# Interface mutations in a minibinder against immunity protein Imm1

The target was immunity protein Imm1 from Bacillaceae.

Target sequence: MMKYSYKEFSPSLLAQIKEIEESLKEPIALLLKKYKSVFAEKNIDFGAGLEIEGENHFTPGYNSVVVIGITEEDDELLDLYMITIWKCERTWLGMPVSKNIPGCKITGELVEESVKEVLLELEEHIEEIWKED

Starting binder sequence: NPGTTVKRITVRVSNRRSRRDFPVEVIDRPRVLAVVADVEIGGRPATVRLALEKSPEVTRRQLLERLLRELFDIVN

The two are predicted to dock like this:
């Protein structure tokens, strides 16, 4: 993950993050379509998506994460695989904190891999899940 | 409690660098989804309790994924 301090939060960084997030949506939807029927043959519900928490990329608590998940026979999740795309958080003494306390810093972390490399990692993980039958 | 479901599951949670199996207790209430897990943090046993409010915009699966992601981050 590439690290950013708050002073590095710029309109160009925002545009870069949004472009990566948007570029992932259609390919992930295609992966979902492809593998949902494949896993259904084993009575496994396959899920994939770009999950976003928060509305403002530069507000602590925002994150975007590519997730792969499987659920067996209407049961709870069995497997959850994650690749963080962008995360904005508060840190205190280098550790994540949920509260705004004196001495906190706002930091961001961006995925270093390309969209293509992220998608390749997702498919590698999906194939590993399939083999663990 | 009326409307509360409690279920124990084991979920494998991973990213590119780490993989963990979490035995968790999933507590499903009318307005809240929660998880309870006994884990090791820095080699010491701990009980982690996490909860999120339900909303019409977020599915149960999405809430559970968020809870397990936070649990994974705490442990790693």
């Amino acid at each position: 993950m590439m690290k950013y301090s708050y002073k590095e939060f710029s309109p160009s960084l925002l545009a870069q993050i949004k472009e990566i997030e948007e570029s992932l949506k259609e390919p992930i939807a295609l992966l979902l379509k492809k593998y949902k029927s494949v896993f259904a043959e084993k009575n496994i519900d396959f899920g994939a998506g770009l999950e976003i928490e928060g509305e403002n990329h530069f507000t602590p608590g925002y994150n975007s994460v590519v997730v792969i998940g499987i659920t067996e026979e209407d049961d709870e999740l069995l497997d959850l695989y994650m690749i963080t795309i962008w995360k904005c958080e508060r840190t205190w003494l280098g550790m994540p904190v949920s509260k705004n306390i004196p001495g906190c810093k706002i930091t961001g972390e961006l995925v270093e891999e390309s969209v293509k490399e992220v998608l390749l990692e997702l498919e590698e993980h999906i194939e590993e899940i399939w083999k663990e039958d | 409690n009326p409307g509360t479901t409690v279920k124990r599951i084991t979920v494998r949670v991973s990213n590119r660098r780490s993989r963990r199996d979490f035995p968790v207790e999933v507590i499903d209430r009318p307005r809240v989804l929660a998880v309870v897990a006994d884990v090791e943090i820095g080699g010491r046993p701990a009980t982690v309790r996490l909860a999120l409010e339900k909303s019409p915009e977020v599915t149960r699966r999405q809430l559970l994924e968020r809870l397990l992601r936070e649990l994974f981050d705490i442990v790693n």

All structures and binding outcomes here were predicted computationally, not measured.

## The helix and the loop after the first strand

The first design mutated binder valine 35 to isoleucine, glutamate 70 to arginine and aspartate 73 to alanine. The modelled interface improved, making this the current lead. Arg70 formed a salt bridge with target Glu53, which glutamate would tend to repel, and this may have outweighed the loss of Asp73's bridge to target Lys87. Position 35 made no lasting contact with either side chain.

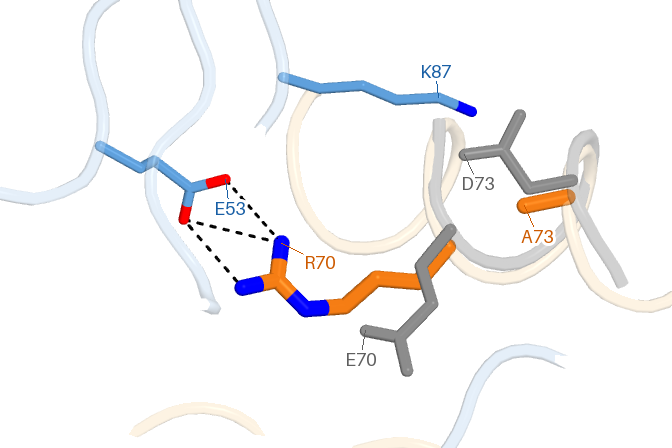
Glutamate 70 to arginine and aspartate 73 to alanine (old side chains gray, new orange), with target Glu53 and Lys87 (blue). In every panel, a dashed line is a polar contact in that particular model; the text counts only contacts that most of the models share.

With isoleucine 9 to asparagine, arginine 16 to phenylalanine and arginine 61 to tyrosine, the modelled interface deteriorated. Asn9 gained hydrogen bonds, but the uncharged rings gave up salt bridges, from position 16 to target Glu113 and Glu121 and from position 61 to target Asp45.

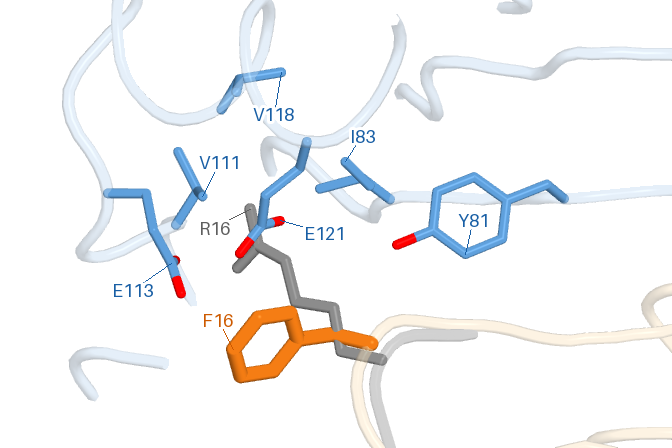
Arginine 16 to phenylalanine, with target Ile83, Glu113 and Glu121.

Mutating valine 11 to leucine, arginine 16 to lysine and arginine 66 to glutamate made the modelled interface deteriorate sharply. The binder could not be placed reliably, leaving no new contacts to interpret. Repulsion was one possible cause, since Arg66 had paired with target Glu51 and Glu53.

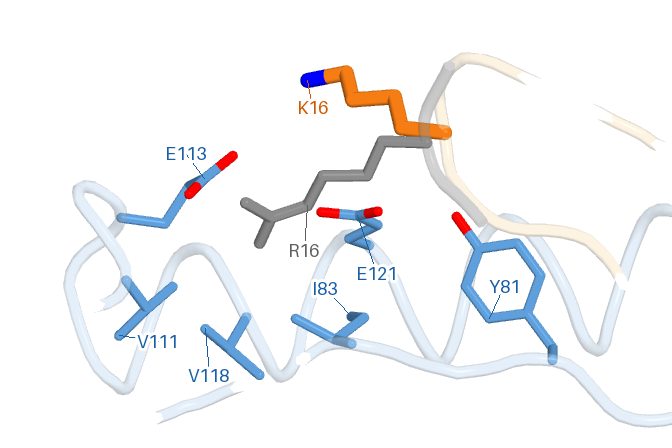
Arginine 16 to lysine, with target Tyr81, Glu113 and Glu121.

Next came asparagine 15 to aspartate, aspartate 21 to asparagine and proline 23 to valine. The modelled interface improved, and this design became the current lead. Contacts at these sites did not explain why: Asp15 only grazed target Met82, against which Asn15 had packed, and the others had no persistent partner. Valine may have suited the second strand better than proline, which lacks a backbone hydrogen-bond donor. Elsewhere, binder Arg12 gained a salt bridge to target Asp79.

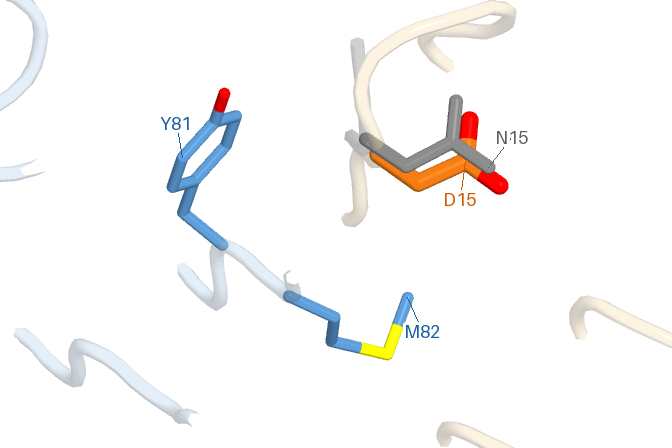
Asparagine 15 to aspartate, with target Tyr81 and Met82.

## The helix facing target Glu51 and Glu53

After arginine 61 to lysine, arginine 66 to methionine and arginine 70 to glutamate, the modelled interface deteriorated. Lys61 still paired with target Asp45 but lost the hydrogen bond to the target's Gly69 backbone. Positions 66 and 70 let go of target Glu53, consistent with a poorer charge match.

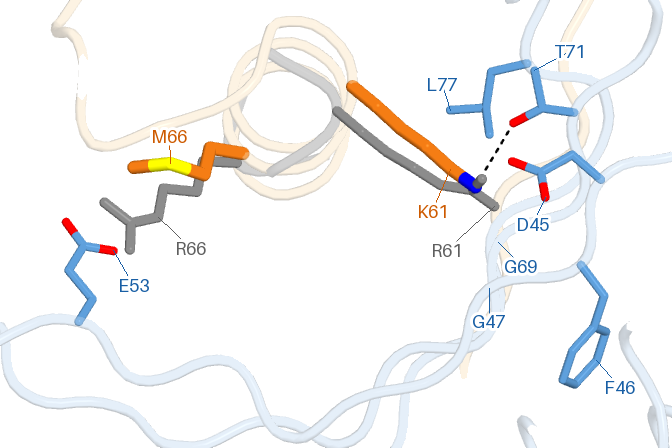
Arginine 61 to lysine and arginine 66 to methionine, with target Asp45, Glu53 and Gly69.

A design combining serine 14 to threonine, glutamate 65 to glutamine and arginine 70 to phenylalanine also saw the modelled interface deteriorate. Thr14 preserved the backbone pairing, and Gln65 removed a negative charge beside target Glu51. However, Phe70 merely rested against target Glu53, probably a poor substitute for a salt bridge.

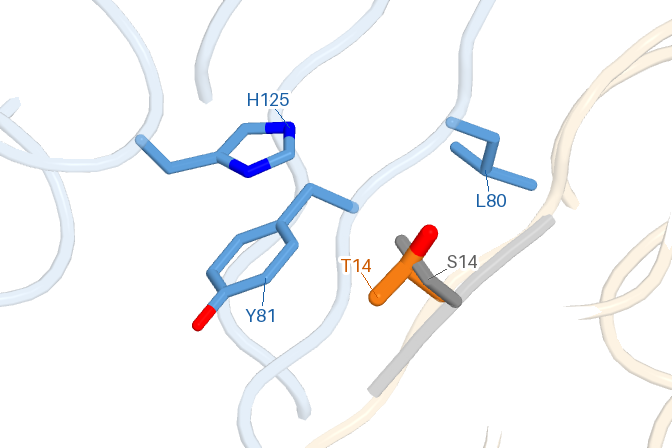
Serine 14 to threonine, with target Leu80, Tyr81 and His125.

Arginine 16 to lysine, leucine 68 to asparagine and arginine 70 to leucine followed, and the modelled interface deteriorated severely. Lys16 held target Glu113 but not Glu121, suggesting that arginine's longer, broader side chain mattered beyond its charge. Polar Asn68 touched target Leu78 instead of Leu80, and Leu70 lost the bridge to target Glu53.

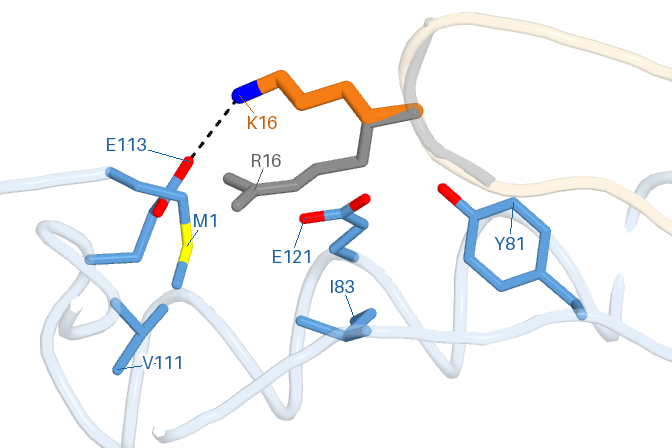
Arginine 16 to lysine, with target Ile83, Glu113 and Glu121.

Glutamate 65 to asparagine, arginine 66 to leucine and leucine 68 to methionine left the modelled interface essentially unchanged, so the current lead was kept. Asn65 replaced a like-charge encounter with a hydrogen bond to target Glu51. This perhaps offset position 66's lost bridge to target Glu53 and Met68's looser contact with target Leu80.

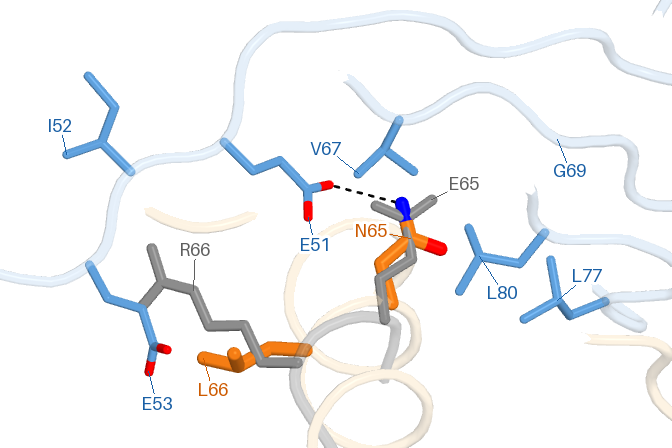
Glutamate 65 to asparagine and arginine 66 to leucine, with target Glu51, Glu53 and Leu80.

## The paired strands and the start of the helix

When arginine 12 to valine accompanied glutamate 65 to phenylalanine and arginine 70 to phenylalanine, the modelled interface deteriorated. Phe65 added packing against target Gly47, Val67 and Gly69. That apparently did not repay the salt bridges lost from position 12 to target Asp79 and Glu132, and from position 70 to target Glu53.

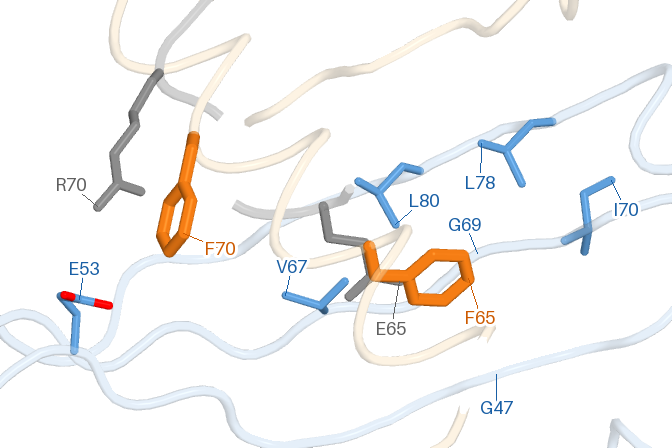
Glutamate 65 to phenylalanine and arginine 70 to phenylalanine, with target Glu53, Val67 and Leu80.

The next design carried serine 14 to histidine, arginine 16 to phenylalanine and arginine 61 to histidine. Its modelled interface deteriorated. Although His14 added a hydrogen bond to target Asp79, Phe16 offered only packing to target Glu113 and Glu121, and His61 no longer reached target Asp45.

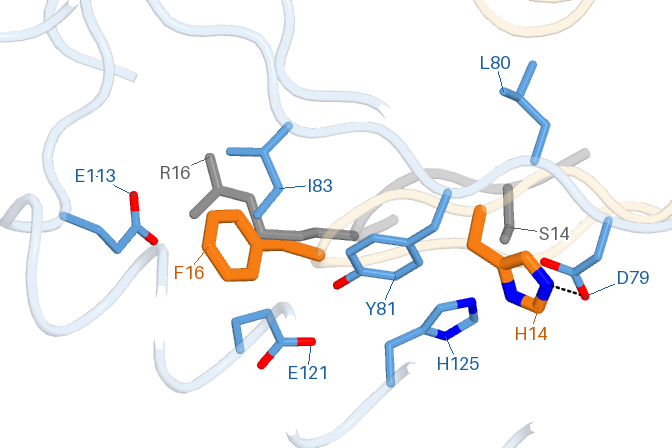
Arginine 16 to phenylalanine and serine 14 to histidine, with target Asp79, Glu113, Glu121 and His125.

With arginine 61 to threonine, glutamate 65 to tyrosine and asparagine 76 to glutamine, the modelled interface held steady, and the current lead stayed. Thr61 lost arginine's polar contacts, while Tyr65 spread across target Glu51, Val67, Leu77 and Leu80. Broader packing and relief of repulsion may have compensated. Binder position 76 remained uninvolved.

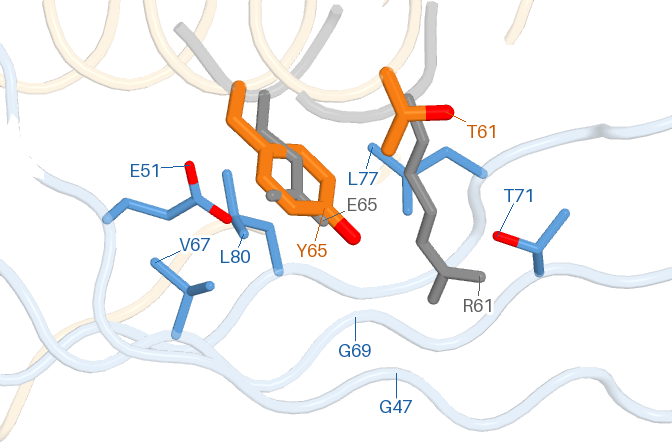
Glutamate 65 to tyrosine and arginine 61 to threonine, with target Glu51, Val67, Thr71 and Leu80.

Aspartate 15 to phenylalanine, arginine 61 to isoleucine and leucine 68 to isoleucine together made the modelled interface deteriorate. Phe15 lay against target Met82 and Ile68 retained target Leu80, but Ile61 exchanged arginine's salt bridge and hydrogen bonds for simple contact with target Asp75. Binder Val13 and Phe72 also lost hydrophobic packing.

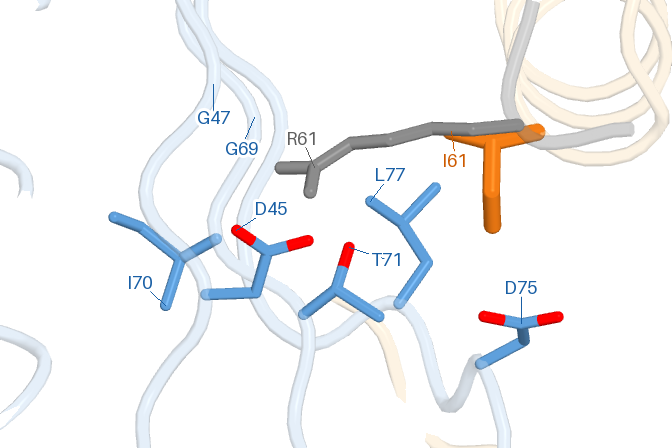
Arginine 61 to isoleucine, with target Asp45, Gly69, Thr71 and Asp75.

## The acidic rim around the paired strands

Lysine 7 to isoleucine was combined with arginine 12 to tyrosine and glutamate 65 to methionine, and the modelled interface deteriorated. Met65 packed more widely than glutamate, but the strand surrendered its salt bridges to target Glu76, Asp79 and Glu132, a likely cost.

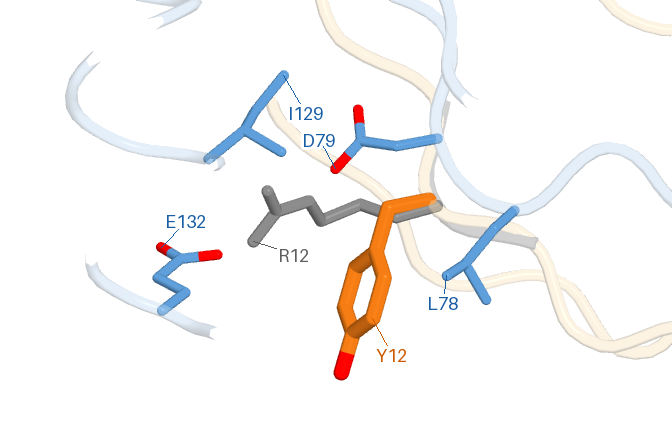
Arginine 12 to tyrosine, with target Asp79 and Glu132.

Following lysine 7 to asparagine, glutamine 62 to tryptophan and leucine 64 to tyrosine, the modelled interface deteriorated. Tyr64 gained a hydrogen bond to the backbone of target Leu77. Against this, the short, neutral Asn7 lost the bridge to target Glu76, and Trp62 lost glutamine's hydrogen bond to target Glu51.

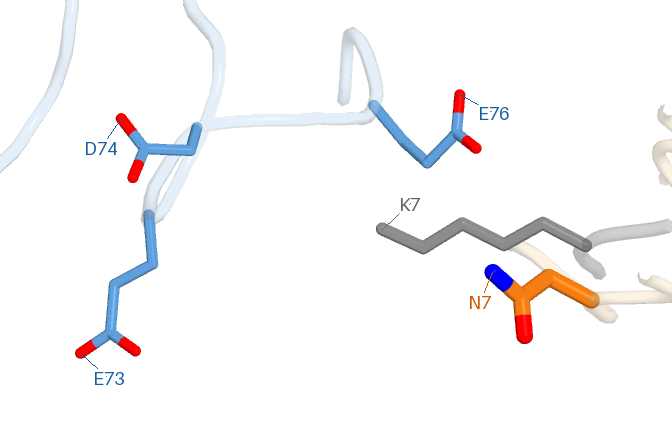
Lysine 7 to asparagine, with target Glu73, Asp74 and Glu76.

Arginine 8 to leucine, leucine 64 to phenylalanine and arginine 70 to histidine made little difference to the modelled interface and were not retained. Position 8 remained peripheral, and Phe64 sat more firmly against target Leu77. His70 hydrogen-bonded to target Glu53, perhaps replacing part of the salt bridge's contribution.

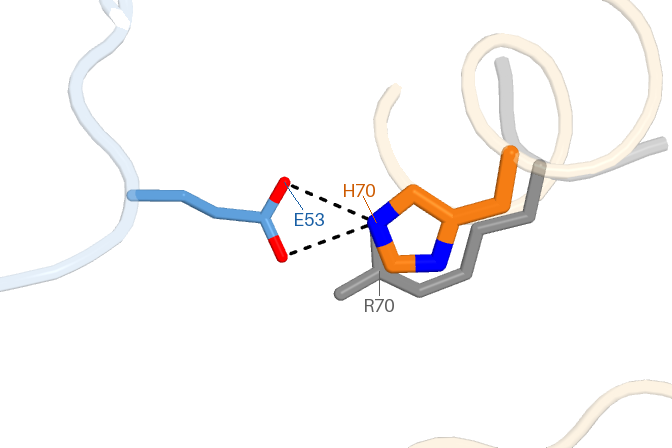
Arginine 70 to histidine, with target Glu53.

With arginine 12 to serine, glutamine 62 to lysine and arginine 66 to lysine, the modelled interface deteriorated. Lys62 gained a bridge to target Glu51, but Ser12 kept only its backbone pairing and Lys66 scarcely reached target Glu53. As in the other designs lacking Arg12, binder Arg19 also parted from target Glu128.

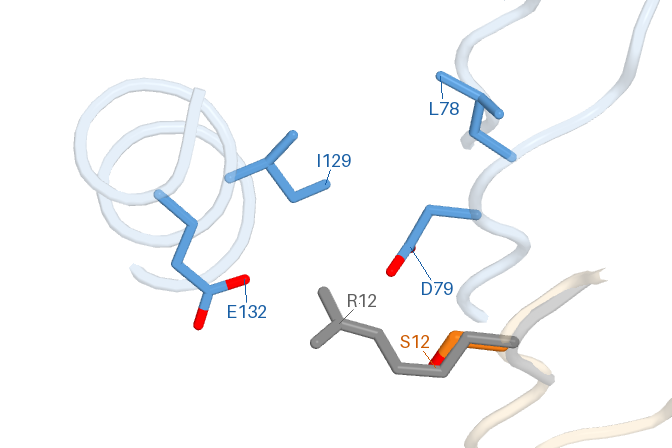
Arginine 12 to serine, with target Leu78, Asp79 and Glu132.

## The interface as a whole

The fourth design was the best overall, with a modelled interface greatly improved over the start and confidently predicted. It carried asparagine 15 to aspartate, aspartate 21 to asparagine, proline 23 to valine, valine 35 to isoleucine, glutamate 70 to arginine and aspartate 73 to alanine.

Final binder sequence: NPGTTVKRITVRVSDRRSRRNFVVEVIDRPRVLAIVADVEIGGRPATVRLALEKSPEVTRRQLLERLLRRLFAIVN

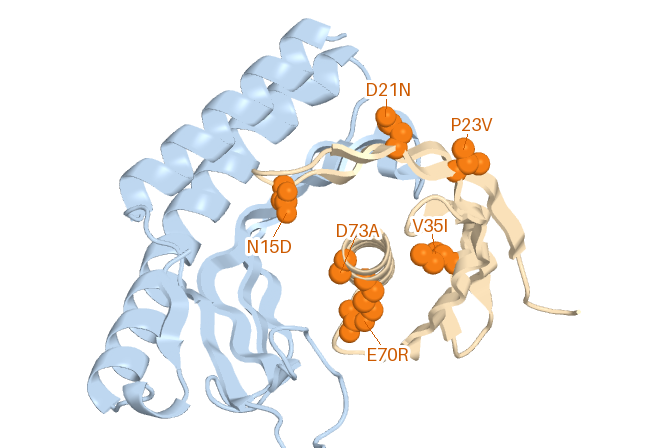
The final complex, with the target in pale blue, the binder in pale orange and side chains that differ from the start as orange spheres.

The predictions favored a binder strand paired through the backbone at positions 12 and 14 with target Leu78, Leu80 and Met82, and hydrophobic side chains at binder positions 11, 13, 68 and 72 covering that stretch. Around this core they favored long, positive side chains: Lys7 for target Glu76, Arg12 for target Asp79 and Glu132, Arg16 for target Glu113 and Glu121, Arg19 for target Glu128, Arg61 for target Asp45, and Arg66, Arg69 and Arg70 for target Glu53.

Because mutations always came in groups, individual contributions remained inferences. Arginine at 61, 66 or 70 was replaced without net loss only alongside new contacts nearby, from tyrosine or asparagine at 65 or phenylalanine at 64. The predictions disfavored acidic residues at 66 or 70, trading several salt bridges for bulky neutral groups, and every tested replacement of Arg12 or Arg16, even lysine at 16.